Editing an antibody Fv against a DUF2255 family protein from Aeromicrobium

The binder covers a surface of this Aeromicrobium DUF2255 family protein where an arginine-rich helix lies beside a short strand and several loops. The target sequence is: MSSENTTLVDEAGRSDEVTISGVGQPPDQVPIWIVKSGNDLYVRSYRGPTGRWYRRVREAGQAMLGIGGRQLEVRVEPVGDHDQAAINAAYVHKYGHYGPAYIGPMTSEDVVSTTLRLVPQ

The binder is an antibody Fv, with the starting sequence: VH: QVQLVQSGAEVKKPGASVKVSCKASGYTFTSYFMHWVRQAPGQGLEWMGETYQKSGSTTYNEKFKGKATMTRDTSTSTAYMELSSLRSEDTAVYYCTIPWDENSPKRYWGQGTLVTVSS VL: DIVMTQTPLSLSVTPGQPASISCRSSQSLENPVGQNLLEWYLQKPGQSPKLLIYKASNRASGVPDRFSGSGSGTGFTLKISRVEAEDVGVYYCFQLLLAPDTFGGGTKLEIK

Predicted starting complex, target first:
């Protein structure tokens, strides 16, 4: 991973939100929450498995992240059950201050099932 | 120009089935979802479900599971919605529609297909 | 399911006068990033619905600036500053926060 990509990964982990879009025309840039756990980035669909950006991005296996006006191309990997406890803790730690109405859905079973690891290209 | 052209009106008897088509043009068919919306005579709009046209993955409104089947043919850029075991309360205009995404200001609608179910 | 309730059911307006339509949702339409996923549509007689407003307050392309949307959480309003004859039809609010997506019951606007 390049030093520029490492800097963007760290910035994404600190940012309250990023944008995600599919590669190609004309997908919109969608503002989403993002967490860093270890050295990896993770996102979830607040609409759960029916989230349109999630279905498009998961089917394509790739996405573009917008981080502070810069773009980062990522590969997209579904996350298995074993990794979810640490990722849940990262969401609660970063976003828990918004209160249970916001963080509760983001750690619900349906939303947790949509967790994607984002790998910089 | 984005266009959605639906098949013509159908008259059916109770117990039959009907398949409504929606031919798309002017955009990359497989990059977008297709939604179906019904409107019973004199009534409001009701969201039935959606299909991601690349994969065929479909989300149904639970009310229409078992009643509606949404499919597509990517080689002809055509979406389909089939209604089974028709009853008189299935009489409605059925629309296909393409919202780009929840953040997109673009929406395209077919002209609607009237399905009439009468004995 | 999120229930969408529109008021009034019908509205009769003198041309040039303002109009206001309310939509209330059974739960907040705000997503985690603070967007309200509420749309307004106009269905003119004999036509397919047309998008007027998205994300509660953004006008769709080609929609005149006499149309405006406002509100957040569970309460939303569509306003027409000066009603014109071409504005006749049925107005629907629509939520796309959670499946199934749901429409309001509609508000018929007529010219008096």
């Amino acid at each position: 991973m390049s030093s520029e990509n490492t800097t963007l990964v760290d910035e994404a982990g600190r940012s309250d939100e990023v944008t995600i879009s599919g590669v190609g025309q004309p997908p919109d840039q969608v503002p989403i929450w993002i967490v860093k756990s270890g050295n990896d980035l993770y996102v979830r669909s607040y609409r759960g498995p029916t989230g349109r950006w999630y279905r498009r991005v998961r089917e394509a296996g790739q996405a573009m992240l917008g981080i502070g006006g810069r773009q980062l191309e990522v590969r997209v990997e579904p996350v298995g059950d074993h990794d979810q406890a640490a990722i849940n803790a990262a969401y609660v730690h970063k976003y828990g201050h918004y209160g249970p109405a916001y963080i509760g859905p983001m750690t619900s079973e349906d939303v947790v099932s949509t967790t994607l690891r984002l790998v910089p290209q | 120009q984005v266009q959605l052209v639906q098949s013509g009106a159908e008259v059916k008897k109770p117990g039959a089935s009907v398949k409504v088509s929606c031919k798309a043009s002017g955009y990359t068919f497989t990059s977008y979802f297709m939604h179906w919306v019904r409107q019973a005579p004199g009534q409001g709009l009701e969201w039935m479900g959606e299909t991601y046209q690349k994969s065929g993955s479909t989300t149904y409104n639970e009310k229409f599971k078992g009643k509606a089947t949404m499919t597509r043919d990517t080689s002809t850029s055509t979406a389909y919605m089939e209604l089974s075991s028709l009853r008189s309360e299935d009489t409605a205009v059925y629309y296909c529609t393409i919202p780009w995404d929840e953040n997109s200001p673009k929406r395209y609608w077919g002209q609607g297909t009237l399905v009439t179910v009468s004995s | 399911d999120i229930v969408m309730t529109q008021t009034p059911l019908s509205l009769s307006v003198t041309p040039g006068q303002p109009a206001s339509i309310s939509c209330r949702s059974s739960q907040s339409l705000e997503n985690p990033v603070g967007q309200n996923l509420l749309e307004w549509y106009l269905q003119k007689p004999g036509q397919s619905p047309k998008l007027l407003i998205y994300k509660a307050s953004n006008r769709a392309s080609g929609v005149p600036d006499r149309f405006s949307g406002s509100g957040s959480g569970t309460g939303f309003t569509l306003k027409i500053s000066r009603v014109e004859a071409e504005d006749v039809g049925v107005y629907y609010c629509f939520q796309l926060l959670l499946a199934p997506d749901t429409f309001g019951g509609g508000t018929k606007l007529e010219i008096k």

Residues are numbered sequentially along each chain, not by an antibody scheme. All structures and binding outcomes here are computed, and none has been measured. The target helix presents Arg52, Arg55, Arg56 and Glu59, the strand runs from Val30 to Ile32, and the loops supply Asp28, Trp33, Tyr46 and Arg47. Each candidate is compared with the parent sequence, the best design up to that point.

The first candidate changes heavy-chain glutamate 50 to tyrosine and light-chain leucine 96 to tryptophan, and the predicted complex is far less stable. In the parent, Glu50 in CDR-H2 forms salt bridges with target Arg52 and Arg55, while Leu96 in CDR-L3 makes a backbone hydrogen bond to target Arg47. The candidate cannot be placed reliably. Losing an acid between two arginines is a plausible cause, although added bulk may contribute.

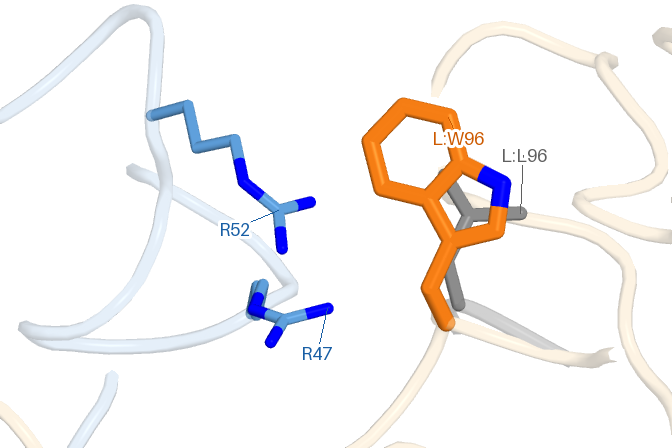
Light-chain leucine 96 to tryptophan, laid onto the parent's pose near target Arg47 and Arg52, with the old side chain gray, the new one orange and target residues blue. Only one of the repeated predictions is pictured each time, with dashes for its possible hydrogen bonds; some don't hold up in repeat predictions, and the text doesn't count them.

In this model, changing heavy-chain serine 104 to tryptophan appears to leave the binder much worse at binding the target. The CDR-H3 serine makes a backbone hydrogen bond to target Asp28, whereas the tryptophan form has no dependable binding geometry. The loop probably lacks room for an indole here.

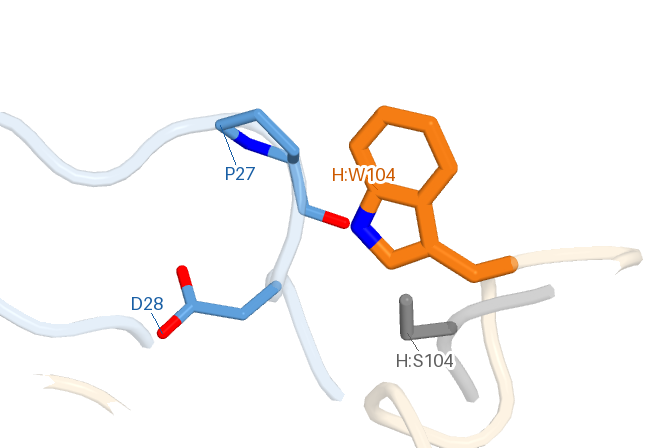
Heavy-chain serine 104 to tryptophan, with target Pro27 and Asp28.

After changing heavy-chain serine 31 to aspartate and proline 99 to tyrosine, predicted binding improves greatly. Ser31 in CDR-H1 only grazes target Arg56, while Asp31 makes a backbone hydrogen bond to it. Tyr99 in CDR-H3 brushes target Arg52, where proline had no lasting contact. Heavy-chain Glu102 gains a salt bridge to that arginine, although heavy-chain Ser55 and Ser104 lose hydrogen bonds. Added negative charge and a reshaped loop could both help, and the edits are carried forward together.

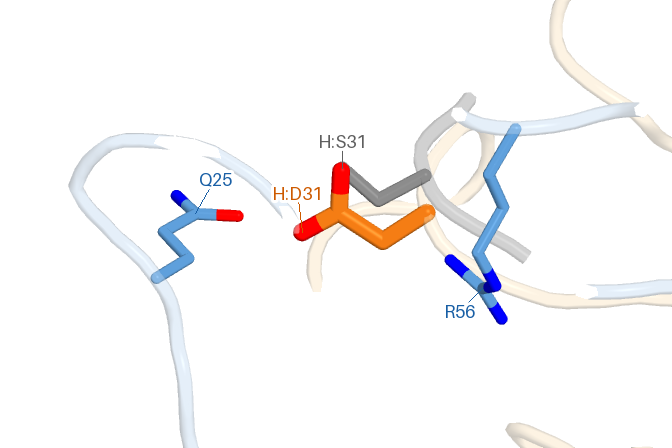
Heavy-chain serine 31 to aspartate, with target Gln25 and Arg56.

Changing light-chain valine 33 to proline is expected to make the binder superior to the parent sequence. The CDR-L1 valine rests against target Glu17, Pro31 and Ile32, and proline exchanges the Glu17 contact for Trp33. This more uniformly nonpolar setting may suit its ring. The edit is retained.

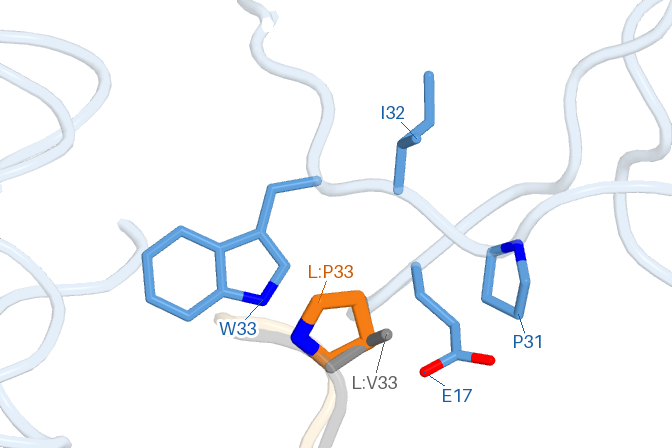
Light-chain valine 33 to proline, with target Glu17, Pro31, Ile32 and Trp33.

With heavy-chain phenylalanine 29 changed to serine and serine 57 to aspartate, the binder is predicted to hold the target more tightly. Position 29 makes no persistent contact in either form. In CDR-H2, Asp57 turns a marginal contact with target Arg55 into a salt bridge, and heavy-chain Asp31 now pairs with target Arg56. The gain could arise directly or through loop rearrangement, so neither edit earns sole credit. Both enter the parent sequence.

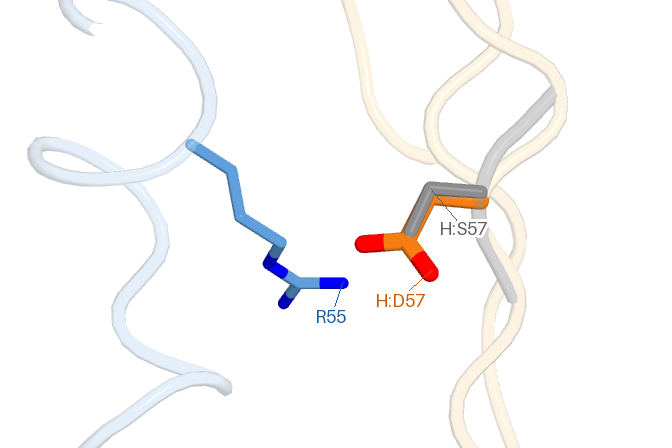
Heavy-chain serine 57 to aspartate, with target Arg55.

The form changing heavy-chain glutamate 50 to aspartate and light-chain leucine 96 to aspartate performs on a par with the parent in the model. The shorter acid at 50 keeps the salt bridges to target Arg52 and Arg55. Asp96 preserves the backbone bond to target Arg47 and adds a salt bridge to Arg52, without net benefit. The parent is kept.

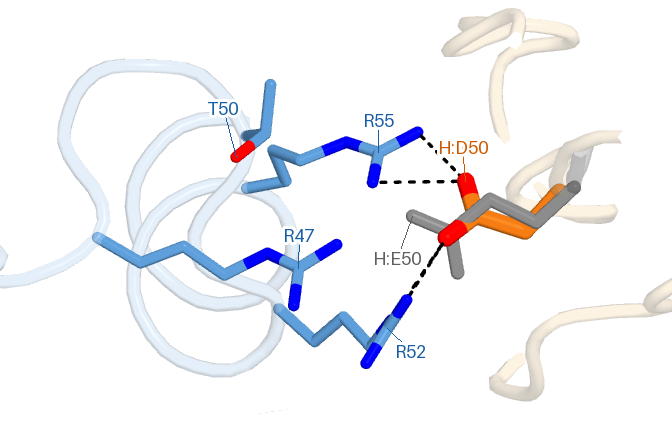
Heavy-chain glutamate 50 to aspartate, with target Arg47, Thr50, Arg52 and Arg55.

Following the edits of heavy-chain aspartate 101 to asparagine and light-chain aspartate 101 to glutamine, the computed complex is much less stable. The heavy-chain residue loses its salt bridge to target Arg56, stays against Val30 and bonds to the backbone of Asp28. The light-chain residue trades salt bridges with target Arg47 and Arg52 for a hydrogen bond to Arg52. Neutral amides seem poor substitutes for carboxylates here, though each edit's share is unknown. Neither is adopted.

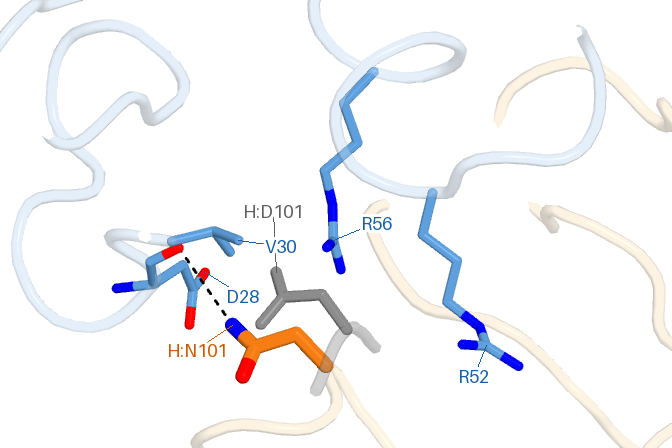
Heavy-chain aspartate 101 to asparagine, with target Asp28, Val30, Arg52 and Arg56.

Changing heavy-chain asparagine 103 to aspartate and light-chain glutamate 30 to valine appears to leave the modelled binder worse at binding. Asn103 bonds to the backbone of target Gln29 and lies along Gln29, Val30 and Pro31, whereas aspartate keeps only the Val30 contact. Light-chain Val30 gains a backbone bond to target Tyr102, which glutamate scarcely reached. The loss may reflect aspartate's lack of an amide donor, or the removal of the light-chain acid. The parent stands.

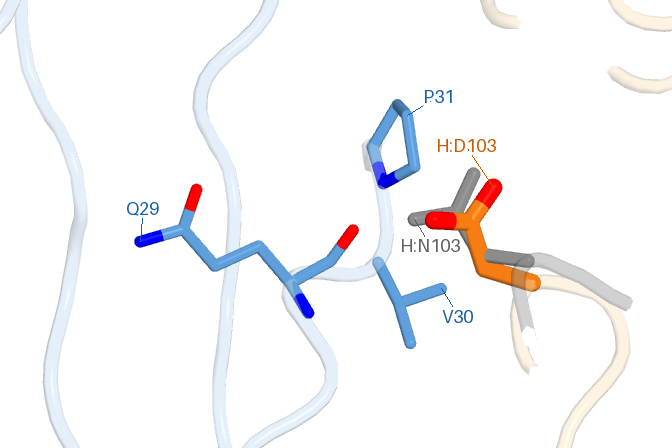
Heavy-chain asparagine 103 to aspartate, with target Gln29, Val30 and Pro31.

After changing heavy-chain aspartate 57 to glycine, predicted binding remains comparable. A backbone hydrogen bond to target Arg55 replaces the salt bridge. That ion pair therefore seems dispensable, perhaps because heavy-chain Glu50 also serves this arginine. Aspartate stays in the parent.

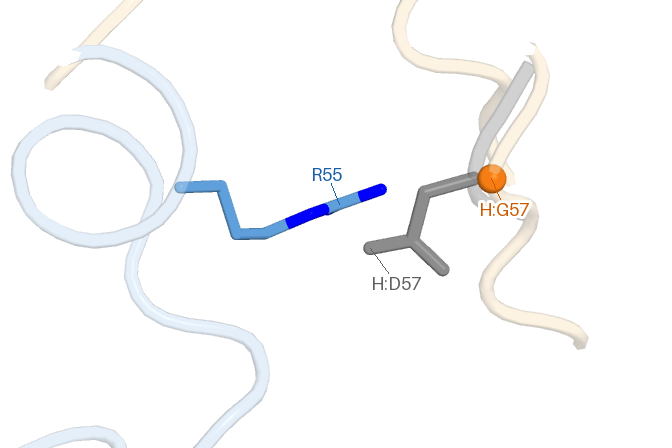
Heavy-chain aspartate 57 to glycine, with target Arg55.

Changing heavy-chain histidine 35 to arginine and tyrosine 99 to isoleucine is expected to leave the binder level with the parent. Both original residues only skim target Arg52. Ile99 packs against it, while Arg35 in CDR-H1 brings a like charge close. Heavy-chain Glu102 gains a salt bridge to target Arg52 as heavy-chain Asp101 loses its bridge to Arg56. These effects may cancel, and the edits are set aside.

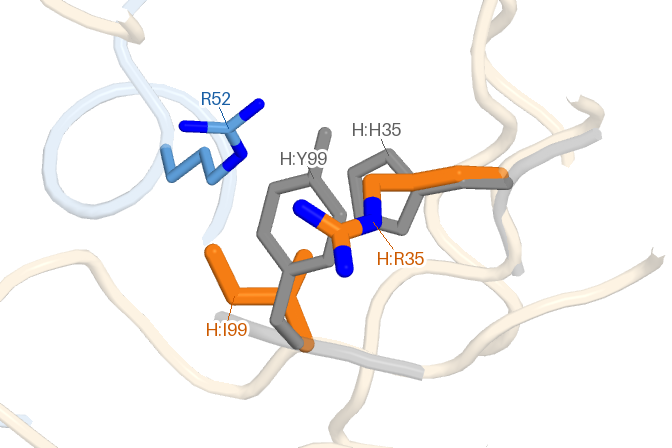
Heavy-chain tyrosine 99 to isoleucine and histidine 35 to arginine, with target Arg52.

Once light-chain leucine 96 is changed to tyrosine, the binder is predicted to bind as before. The bond to target Arg47 survives, as befits a backbone interaction. This tolerance of an aromatic ring points toward heavy-chain position 50 in the first candidate's loss, although tryptophan is larger still. Leucine is kept.

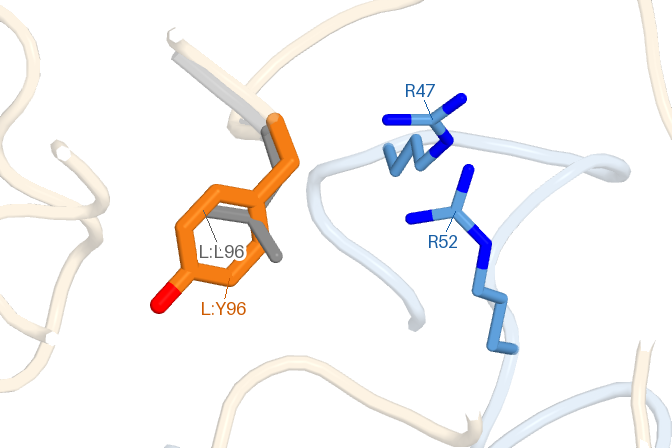
Light-chain leucine 96 to tyrosine, with target Arg47 and Arg52.

The form changing heavy-chain tyrosine 52 to arginine performs worse than the parent in the model. The CDR-H2 tyrosine lies across target Arg55, Arg56 and Glu59. Arginine still touches Arg56, bonds to the Arg55 backbone and pairs with Glu59, but heavy-chain Lys54 and Ser55 lose their contacts with that glutamate. The new salt bridge probably cannot repay losing the ring and adding positive charge beside two arginines. Tyrosine remains.

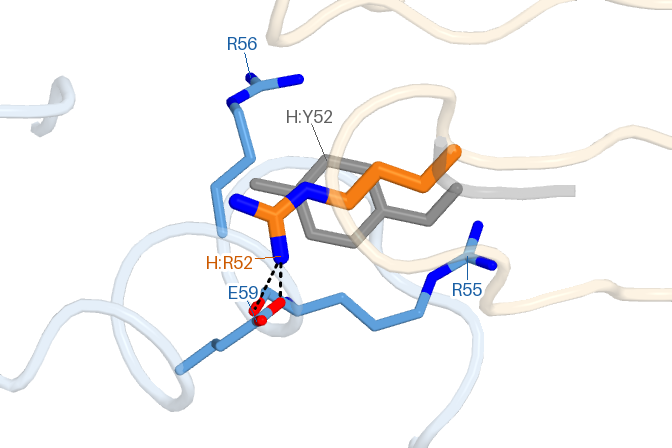
Heavy-chain tyrosine 52 to arginine, with target Arg55, Arg56 and Glu59.

Following the edits of heavy-chain serine 29 to histidine and light-chain aspartate 101 to glutamate, the predicted complex is less stable. His29 just reaches target Gln25, where serine had no regular contact, and the longer acid keeps the salt bridges to target Arg47 and Arg52. These contacts do not explain the decline, though heavy-chain Thr59 loses its hydrogen bond to target Arg55. The parent is unchanged.

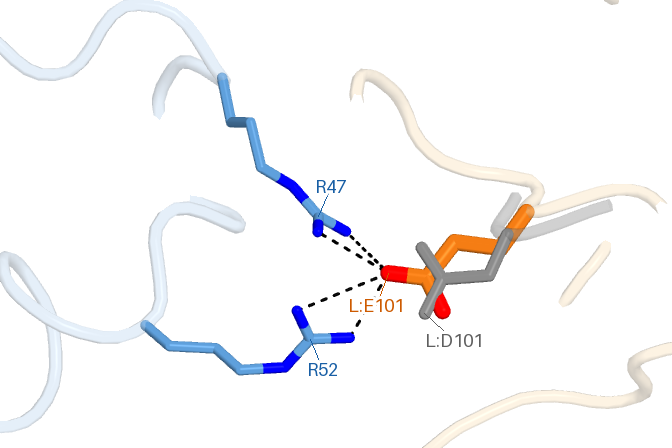
Light-chain aspartate 101 to glutamate, with target Arg47 and Arg52.

In this model, changing heavy-chain tyrosine 27 to arginine and tyrosine 52 to phenylalanine leaves binding no better or worse. Position 27 gives up a faint contact with target Gln25. Phe52 covers target Arg55, Arg56 and Glu59 as tyrosine does, suggesting that the ring matters more than its hydroxyl. Neither edit is carried forward.

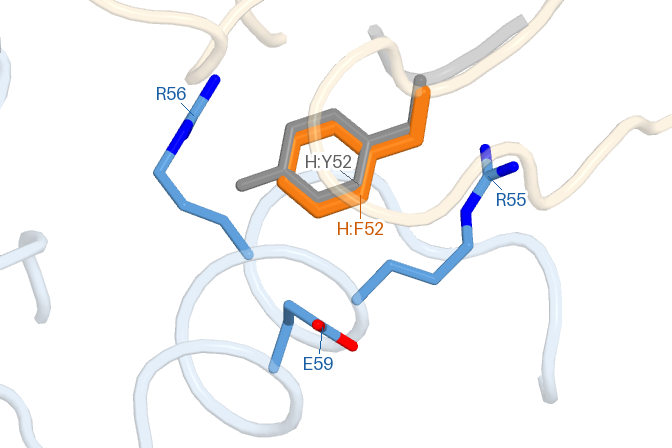
Heavy-chain tyrosine 52 to phenylalanine, with target Arg55, Arg56 and Glu59.

After changing light-chain proline 33 to valine and glutamine 35 to methionine, computed binding remains comparable. Valine again contacts target Glu17 in place of Trp33, and methionine rests on target Pro31 as glutamine does. Methionine may offset the reversion, or proline's advantage may depend on its background. The parent is retained.

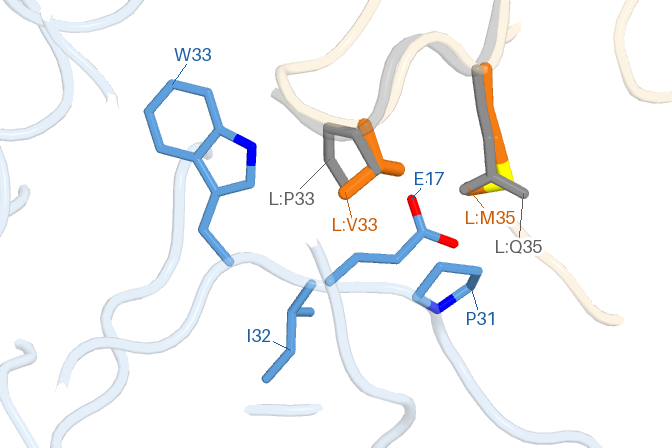
Light-chain proline 33 to valine and glutamine 35 to methionine, with target Glu17, Pro31, Ile32 and Trp33.

The best design overall carries heavy-chain Ser29, Asp31, Asp57 and Tyr99 with light-chain Pro33. Its interface is modelled with confidence, and it is predicted to bind far better than the starting design. Its sequence is: VH: QVQLVQSGAEVKKPGASVKVSCKASGYTSTDYFMHWVRQAPGQGLEWMGETYQKSGDTTYNEKFKGKATMTRDTSTSTAYMELSSLRSEDTAVYYCTIYWDENSPKRYWGQGTLVTVSS VL: DIVMTQTPLSLSVTPGQPASISCRSSQSLENPPGQNLLEWYLQKPGQSPKLLIYKASNRASGVPDRFSGSGSGTGFTLKISRVEAEDVGVYYCFQLLLAPDTFGGGTKLEIK

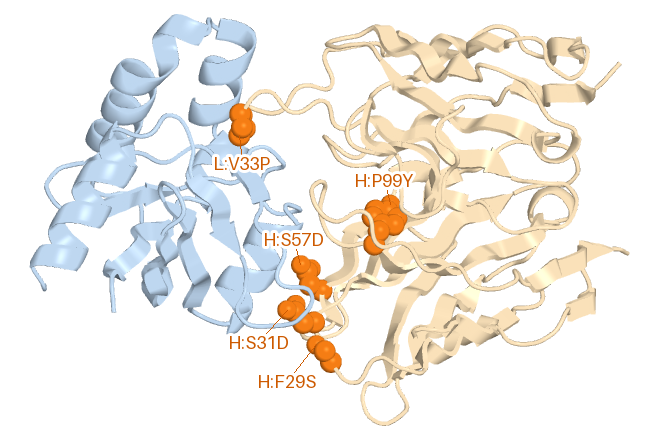
The final complex, with the target pale blue, the binder pale orange and side chains differing from the start as orange spheres.

The predictions favor a binder that meets target Arg47, Arg52, Arg55 and Arg56 with carboxylates: glutamate or aspartate at heavy-chain 50, and aspartate at heavy-chain 31 and at position 101 of both chains. Further acids at heavy-chain 57 or light-chain 96 appear optional. The target helix also favors an aromatic ring at heavy-chain 52, while the strand and its neighboring loop suit asparagine at heavy-chain 103, a small residue at heavy-chain 104 and a compact nonpolar one at light-chain 33. The same predictions argue against neutralizing the central acids, placing arginine at heavy-chain 52 or crowding heavy-chain 104.